# Editing a minibinder against a Bacteroidota protein

The target is a large polyvalent protein associated domain-containing protein from Bacteroidota.

Target sequence: METVFVTADEAVERISISLQAHFPETVFAVRLEDPVTEREDICGIDVIWVDGPDRDQVEDLLDGFQGVSWDPKSGNLLSRMHHAVNAQGELVRVVYNIDYIFCDGPVEAFTQN

Starting binder: SPPIRFFVAVRVTVPIGGEVVSVDTLALVERAEDLRRVGEEIVEAVLEALRPHLTSDNPRYQIFFIMKQ

A model of the two together, with the target as the first chain:
Amino acid sequence: METVFVTADEAVERISISLQAHFPETVFAVRLEDPVTEREDICGIDVIWVDGPDRDQVEDLLDGFQGVSWDPKSGNLLSRMHHAVNAQGELVRVVYNIDYIFCDGPVEAFTQN
Amino acid sequence: SPPIRFFVAVRVTVPIGGEVVSVDTLALVERAEDLRRVGEEIVEAVLEALRPHLTSDNPRYQIFFIMKQ
């Protein structure tokens, strides 16, 4: 099975497309965080919106771009596998070169509660 | 093979005076079993520093555990 590596810049684009497809009436800002240190290649993404879906809905959607999850029962990090079908109809494994996604929204609801 | 490195990324978000304030931390952690504890300690430390300024009892935080080779 072939593995496709998705750059952080392309991951931003794919996240933006996914958000627009699932929440077409919401305006999202999706950005790479600037690396402020020479720390290795840690890549973070910010997702920000003012009005729109609850944060849980967005986080559930964006969970499909995460490479690990925390298992509270075992106390271990677990690798997550992502798959796609390419233009030739072949199943491929997808690895996103991103380390975290912070979701900050909906900002209006947070500041009024 | 290179040693595995562990990090915890934390964002604490609070409303202060009708504005949203976020404090970000990225910390290196020596062992995987310490990731949750270090993340929780960071949240508590940040919340303690911000506590006099809070306008609500509902701060939010996000914690990510990161593994790099």

Every structure here, and every gain, loss or tie in binding, is a computational estimate rather than a measurement.

## Step 1: E19R + P59V

Are the binder edits E19R + P59V predicted to strengthen or weaken binding?

Prediction: Strengthen it. Neither position had a steady target contact. Now R19, on strand 2, grazes target T111, and V59, in a loop, grazes target F110. Binder N58 gains a hydrogen bond to that phenylalanine's backbone, and binder R60 packs against target R55. These neighbouring contacts may explain the gain. The variant becomes the current lead.

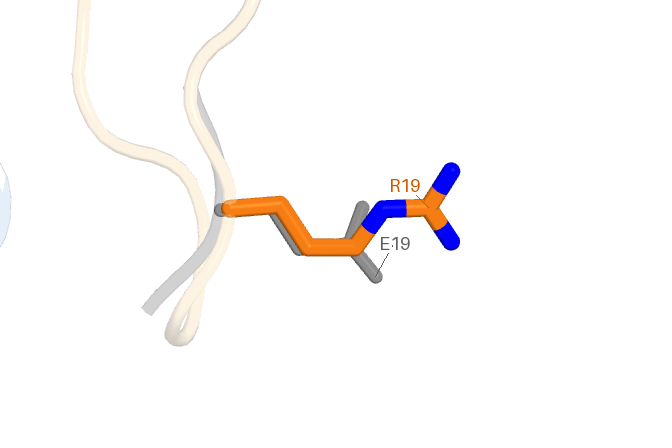
E19R, with no target residue near enough to draw; close-ups show old side chains in gray, new ones in orange and target residues in blue. Throughout, dashed lines are the polar contacts of just the one model drawn; the text counts only contacts that most of the models share.

## Step 2: A9F + D24M

Does A9F + D24M reduce the binder's affinity?

Prediction: Yes, affinity seems to drop sharply, and no reliable complex is modelled. In the current lead, A9 on strand 1 rests against target Y100, while D24 on strand 2 sits near the like-charged target E33. Removing that repulsion sounds helpful, but phenylalanine may be too bulky at position 9. Both edits are dropped.

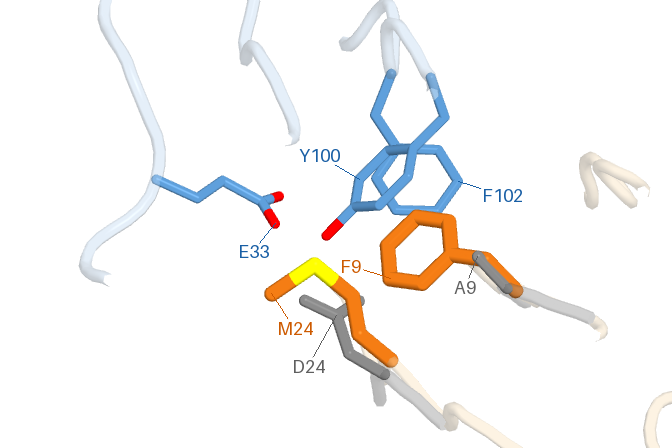
A9F + D24M laid onto the earlier pose, with target E33, Y100 and F102.

## Step 3: E33R + F64K

Should E33R + F64K go into the next design?

Prediction: Yes; the pair seems to boost binding. On strand 3, F64 lay against target Y100, I101 and F102. K64 still packs on both rings and hydrogen-bonds to the I101 backbone, plausibly because lysine combines a greasy stem with a polar tip. Helix position 33, previously without steady contact, now brushes target G75.

Binder A9 also gains target F102, while binder L26 loses target R39 and binder R60 leaves the like-charged target R55. Both edits join the current lead, though their shares of the credit are unknown.

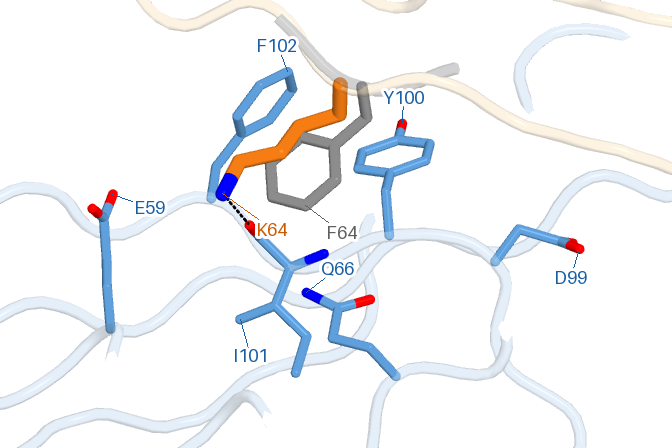
F64K with target residues including E59, Y100, I101 and F102.

## Step 4: H53R + T55D

How does H53R + T55D compare with the current lead in affinity?

Prediction: It matches it closely. Neither helix position 53 nor loop position 55 touches the target steadily, before or after, so the new charges probably find no partner. Neither edit is kept.

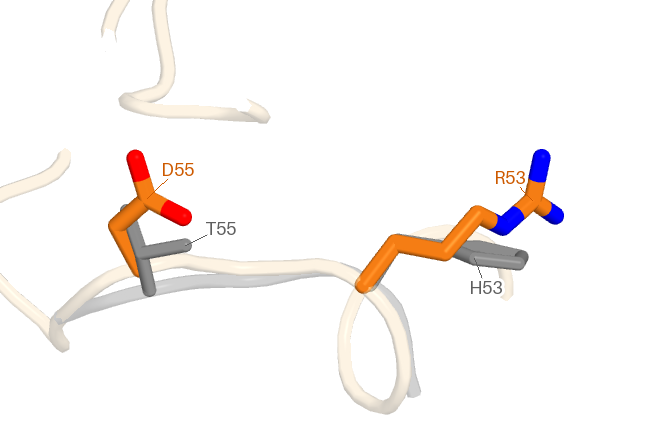
H53R + T55D, with no target residue near enough to draw.

## Step 5: V46T + T55D

What is V46T + T55D likely to do to binding?

Prediction: Likely nothing. Threonine adds a hydroxyl to the binder's helix with little change in shape, and both edited positions remain without steady target contact. The current lead stands.

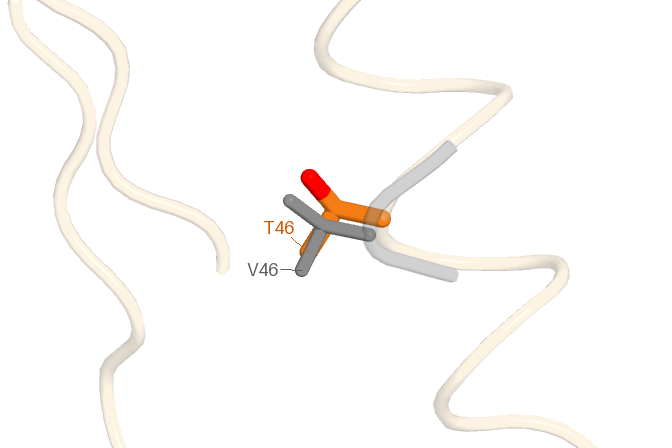
V46T, with no target residue within drawing range.

## Step 6: Q62M + K64Q

Does Q62M + K64Q improve or worsen binding?

Prediction: It worsens it greatly, leaving no dependable pose. On strand 3, Q62 packs against target F102 and hydrogen-bonds to target D104 and the C103 backbone. Methionine lacks the amide for those bonds. Glutamine at 64 is shorter than lysine and uncharged, which may also cost its hold near target I101. The pair is set aside.

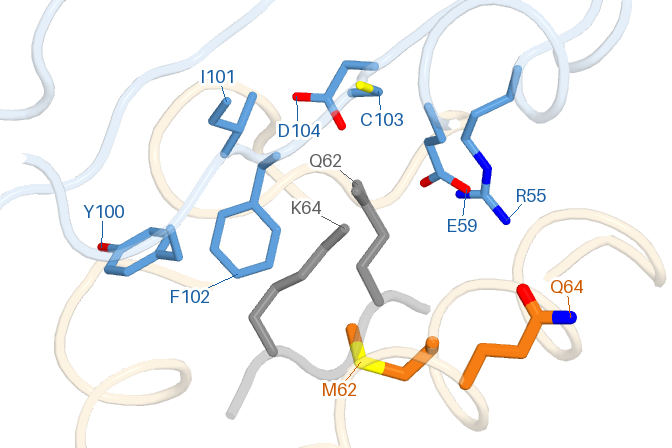
Q62M + K64Q laid onto the earlier pose, with target residues including I101, F102, C103 and D104.

## Step 7: F65Y + K68R

Is F65Y + K68R predicted to strengthen or weaken binding?

Prediction: Neither; binding stays about the same. Both strand 3 edits are conservative. Y65 covers target W70 and L77 as phenylalanine did, and R68 retains lysine's salt bridge to target D99. R68 also hydrogen-bonds to the target D41 backbone and, along with binder I66, reaches target I42. These additions bring no evident benefit, and neither edit is adopted.

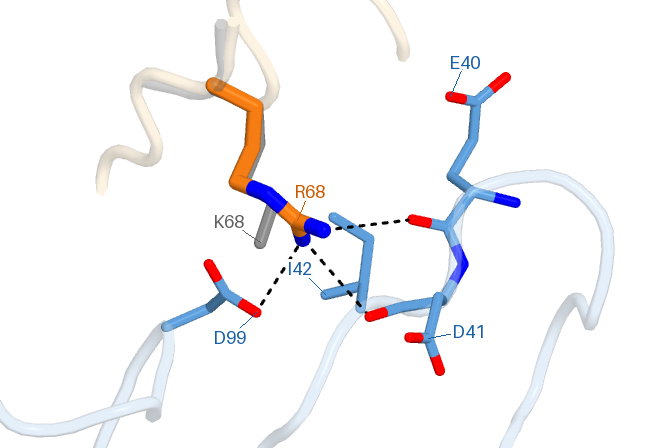
K68R with target E40, D41, I42 and D99.

## Step 8: F65N + M67V

Does F65N + M67V reduce affinity?

Prediction: Yes, apparently by a wide margin, and the binder cannot be placed reliably. F65 covers target W70 and L77, and M67, further along strand 3, meets target V68. Polar asparagine probably suits this hydrophobic patch poorly, although the shorter, branched valine may contribute. Both are discarded.

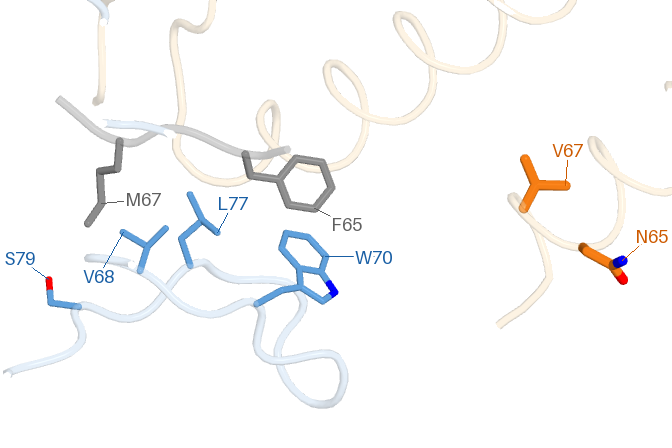
F65N + M67V laid onto the earlier pose, with target V68, W70, L77 and S79.

## Step 9: L35A + M67A

Should L35A + M67A go into the next design?

Prediction: Optional; binding seems unaffected. Trimming helix residue L35 loses target W70 but keeps L77, while A67 only skims target V68, which methionine packed against. Binder F6 and A32 gain contact with target L77, perhaps compensating. Neither large side chain appears essential, but the current lead is unchanged.

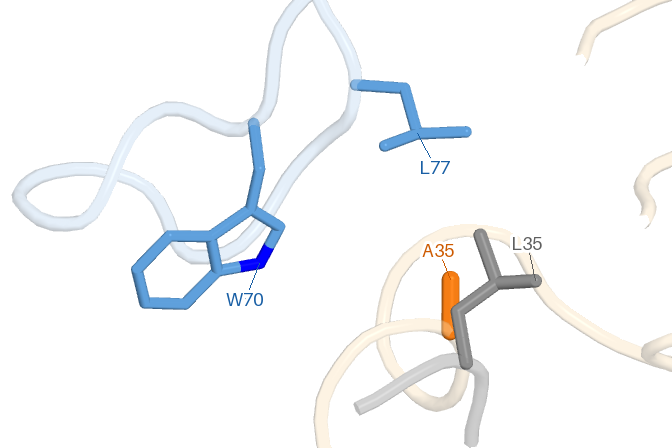
L35A with target W70 and L77.

## Step 10: R5L + R60K

How does R5L + R60K compare with the current lead in affinity?

Prediction: It falls far short, with no trustworthy bound arrangement. Leucine cannot make the salt bridge from R5, on strand 1, to target E40. On strand 3, lysine keeps the charge of R60 but lacks its flat guanidinium group, which may help it pack against target F110. Either loss could matter, and neither edit is kept.

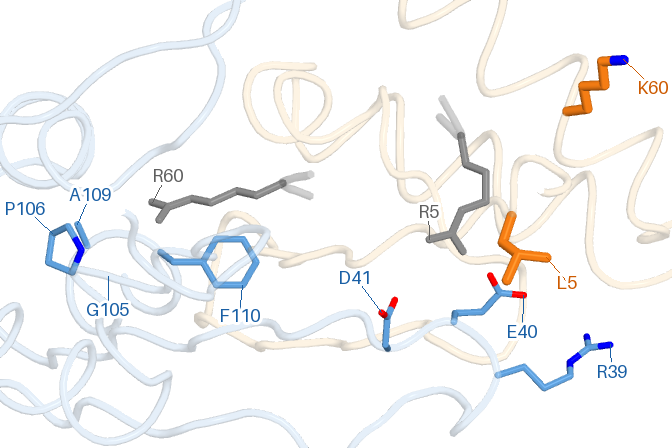
R5L + R60K laid onto the earlier pose, with target residues including E40, D41 and F110.

## Step 11: R5Y + I66E

What is R5Y + I66E likely to do to binding?

Prediction: Likely diminish it severely. Y5 trades the salt bridge to target E40 for packing and a hydrogen bond with target R39. On strand 3, I66 lay against target D99 and Y100; glutamate loses Y100 and puts a negative charge beside D99. Binder M67 also loses target V68, though binder F6 gains target L77. Making the binder more negative beside acidic residues is a plausible cause. The pair is dropped.

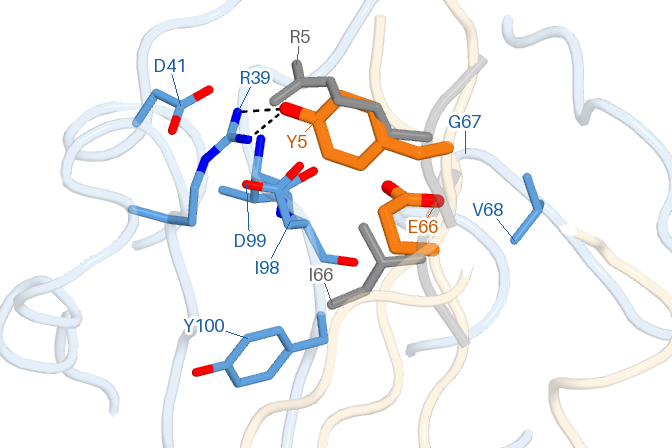
R5Y + I66E with target residues including R39, D41, D99 and Y100.

## Step 12: R11Y + Q62Y

Does R11Y + Q62Y improve or worsen binding?

Prediction: It worsens it drastically, and no convincing complex emerges. R11, on strand 1, forms salt bridges with target E33, D46 and D104 while lying against F102. Tyrosine cannot balance that acidic cluster, and at 62 its ring may not fit where glutamine bonds to target C103 and D104. The current lead stays.

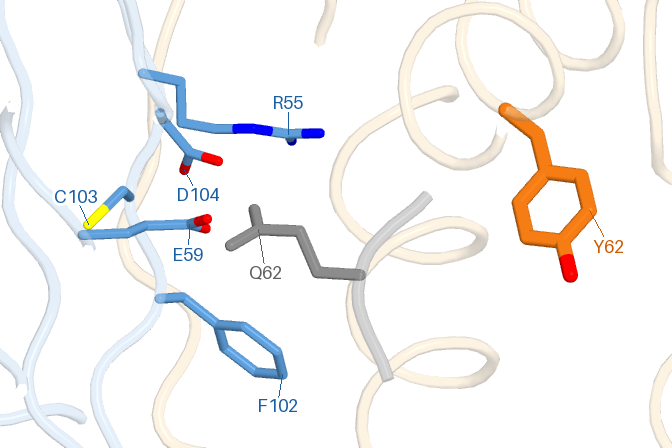
Q62Y laid onto the earlier pose, with target residues including F102, C103 and D104.

## Step 13: A9S + F65V

Is A9S + F65V predicted to strengthen or weaken binding?

Prediction: Weaken it. S9 retains target Y100 but loses alanine's contact with F102, and its hydroxyl may be unwelcome beside these rings. V65 still touches target W70 and L77, though perhaps less snugly than phenylalanine. Neither edit goes forward.

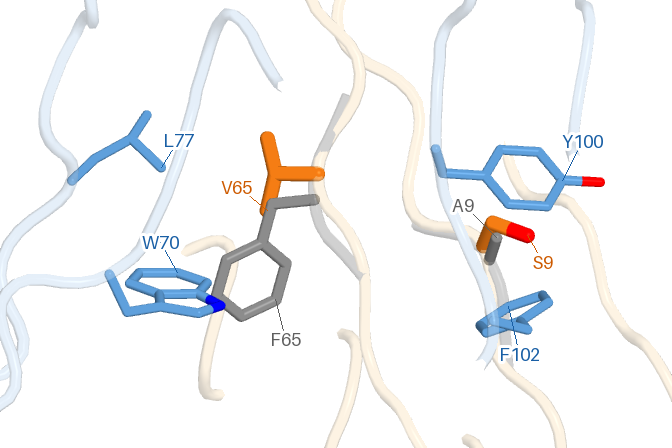
A9S + F65V with target W70, L77, Y100 and F102.

## Step 14: R11I + R60Y

Does R11I + R60Y reduce affinity?

Prediction: Yes, it seems to fall steeply, and the binder's placement becomes uncertain. Isoleucine leaves target E33, D46 and D104 without their positive partner, while tyrosine replaces the arginine resting on target F110. The result echoes step 12 and points toward R11, although neither step isolates it. Both edits are discarded.

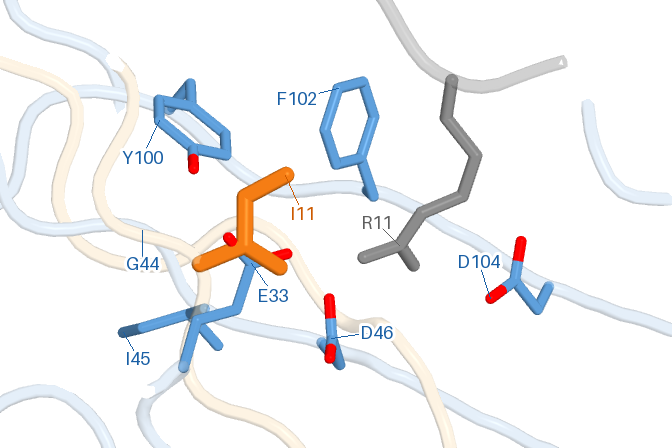
R11I laid onto the earlier pose, with target residues including E33, D46, F102 and D104.

## Step 15: F65P + M67A

Should F65P + M67A go into the next design?

Prediction: Yes; the pair seems to boost binding. P65 keeps phenylalanine's contacts with target W70 and L77 and adds V68 and S69, while A67 packs on target V68 as methionine did. Binder L26 regains target R39, and binder R36 packs against target G75 and hydrogen-bonds to its backbone.

Proline often disrupts strands, but here its compact ring may let the surfaces settle closer. M67A was part of a neutral pair in step 9, which hints at a role for proline without isolating it. Both edits enter the current lead.

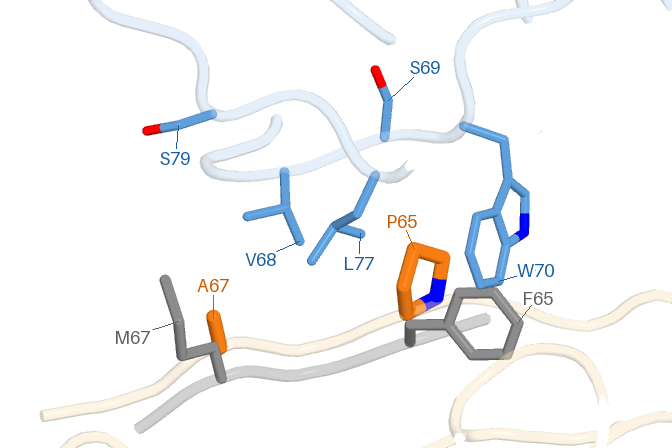
F65P + M67A with target V68, S69, W70, L77 and S79.

## Step 16: L28F + P65M

How does L28F + P65M compare with the current lead in affinity?

Prediction: It falls short. Of proline's target partners, M65 keeps only W70. On strand 2, F28 loses leucine's faint touch on target R39. Binder F7 gains target E40, but binder L26 loses target R39, binder L35 loses target W70, and binder R36 loses its bond to target G75. The fit appears to loosen, and neither edit is kept.

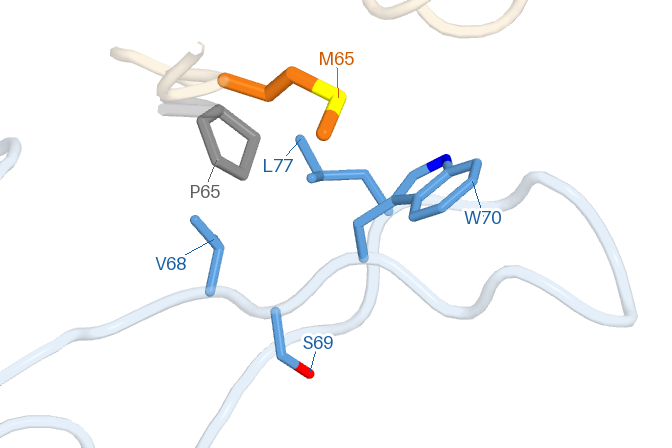
P65M with target V68, S69, W70 and L77.

## The final design

The best design is the lead from step 15, carrying E19R + P59V + E33R + F64K + F65P + M67A. Its interface is modelled with confidence, and its predicted binding is far better than that of the starting binder.

Final binder: SPPIRFFVAVRVTVPIGGRVVSVDTLALVERARDLRRVGEEIVEAVLEALRPHLTSDNVRYQIKPIAKQ

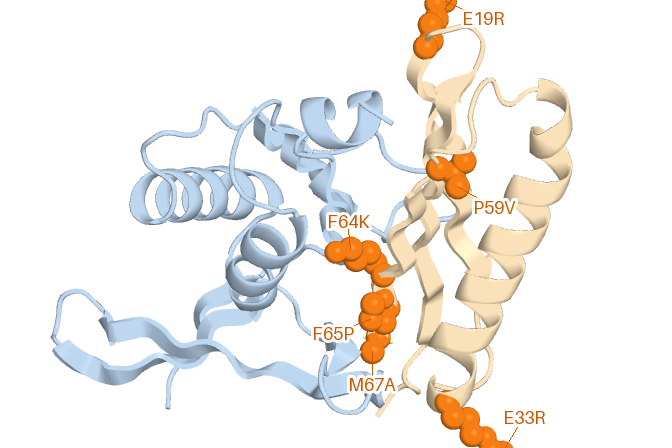
The final complex, with the target in pale blue, the binder in pale orange and side chains that differ from the start as orange spheres.

## What this target wants from a binder

Because the edits came in pairs, single-position preferences are inferences. The predictions favor positive and hydrogen-bonding side chains opposite the target's acids. In the final model, binder R11 pairs with target E33, D46 and D104, and binder Q62 bonds to target C103 and D104. Binder R5, K64 and K68 pair with target D41, E59 and D99, respectively.

Against target Y100 and F102, the predictions favor a small alanine at binder position 9, flanked by K64 and I66. Around target V68, W70 and L77, they favor close nonpolar packing: proline at 65 with alanine at 67 does best, and an aromatic at 65 is workable. Target F110 is held by binder T13, V20, N58 and R60.

The predictions argue against replacing binder R5, R11, R60 or Q62, adding bulk or polarity at 9, and placing asparagine at 65 or an acid at 66. The edits tried at 46, 53 and 55, which lack steady target contact, offer no predicted gain.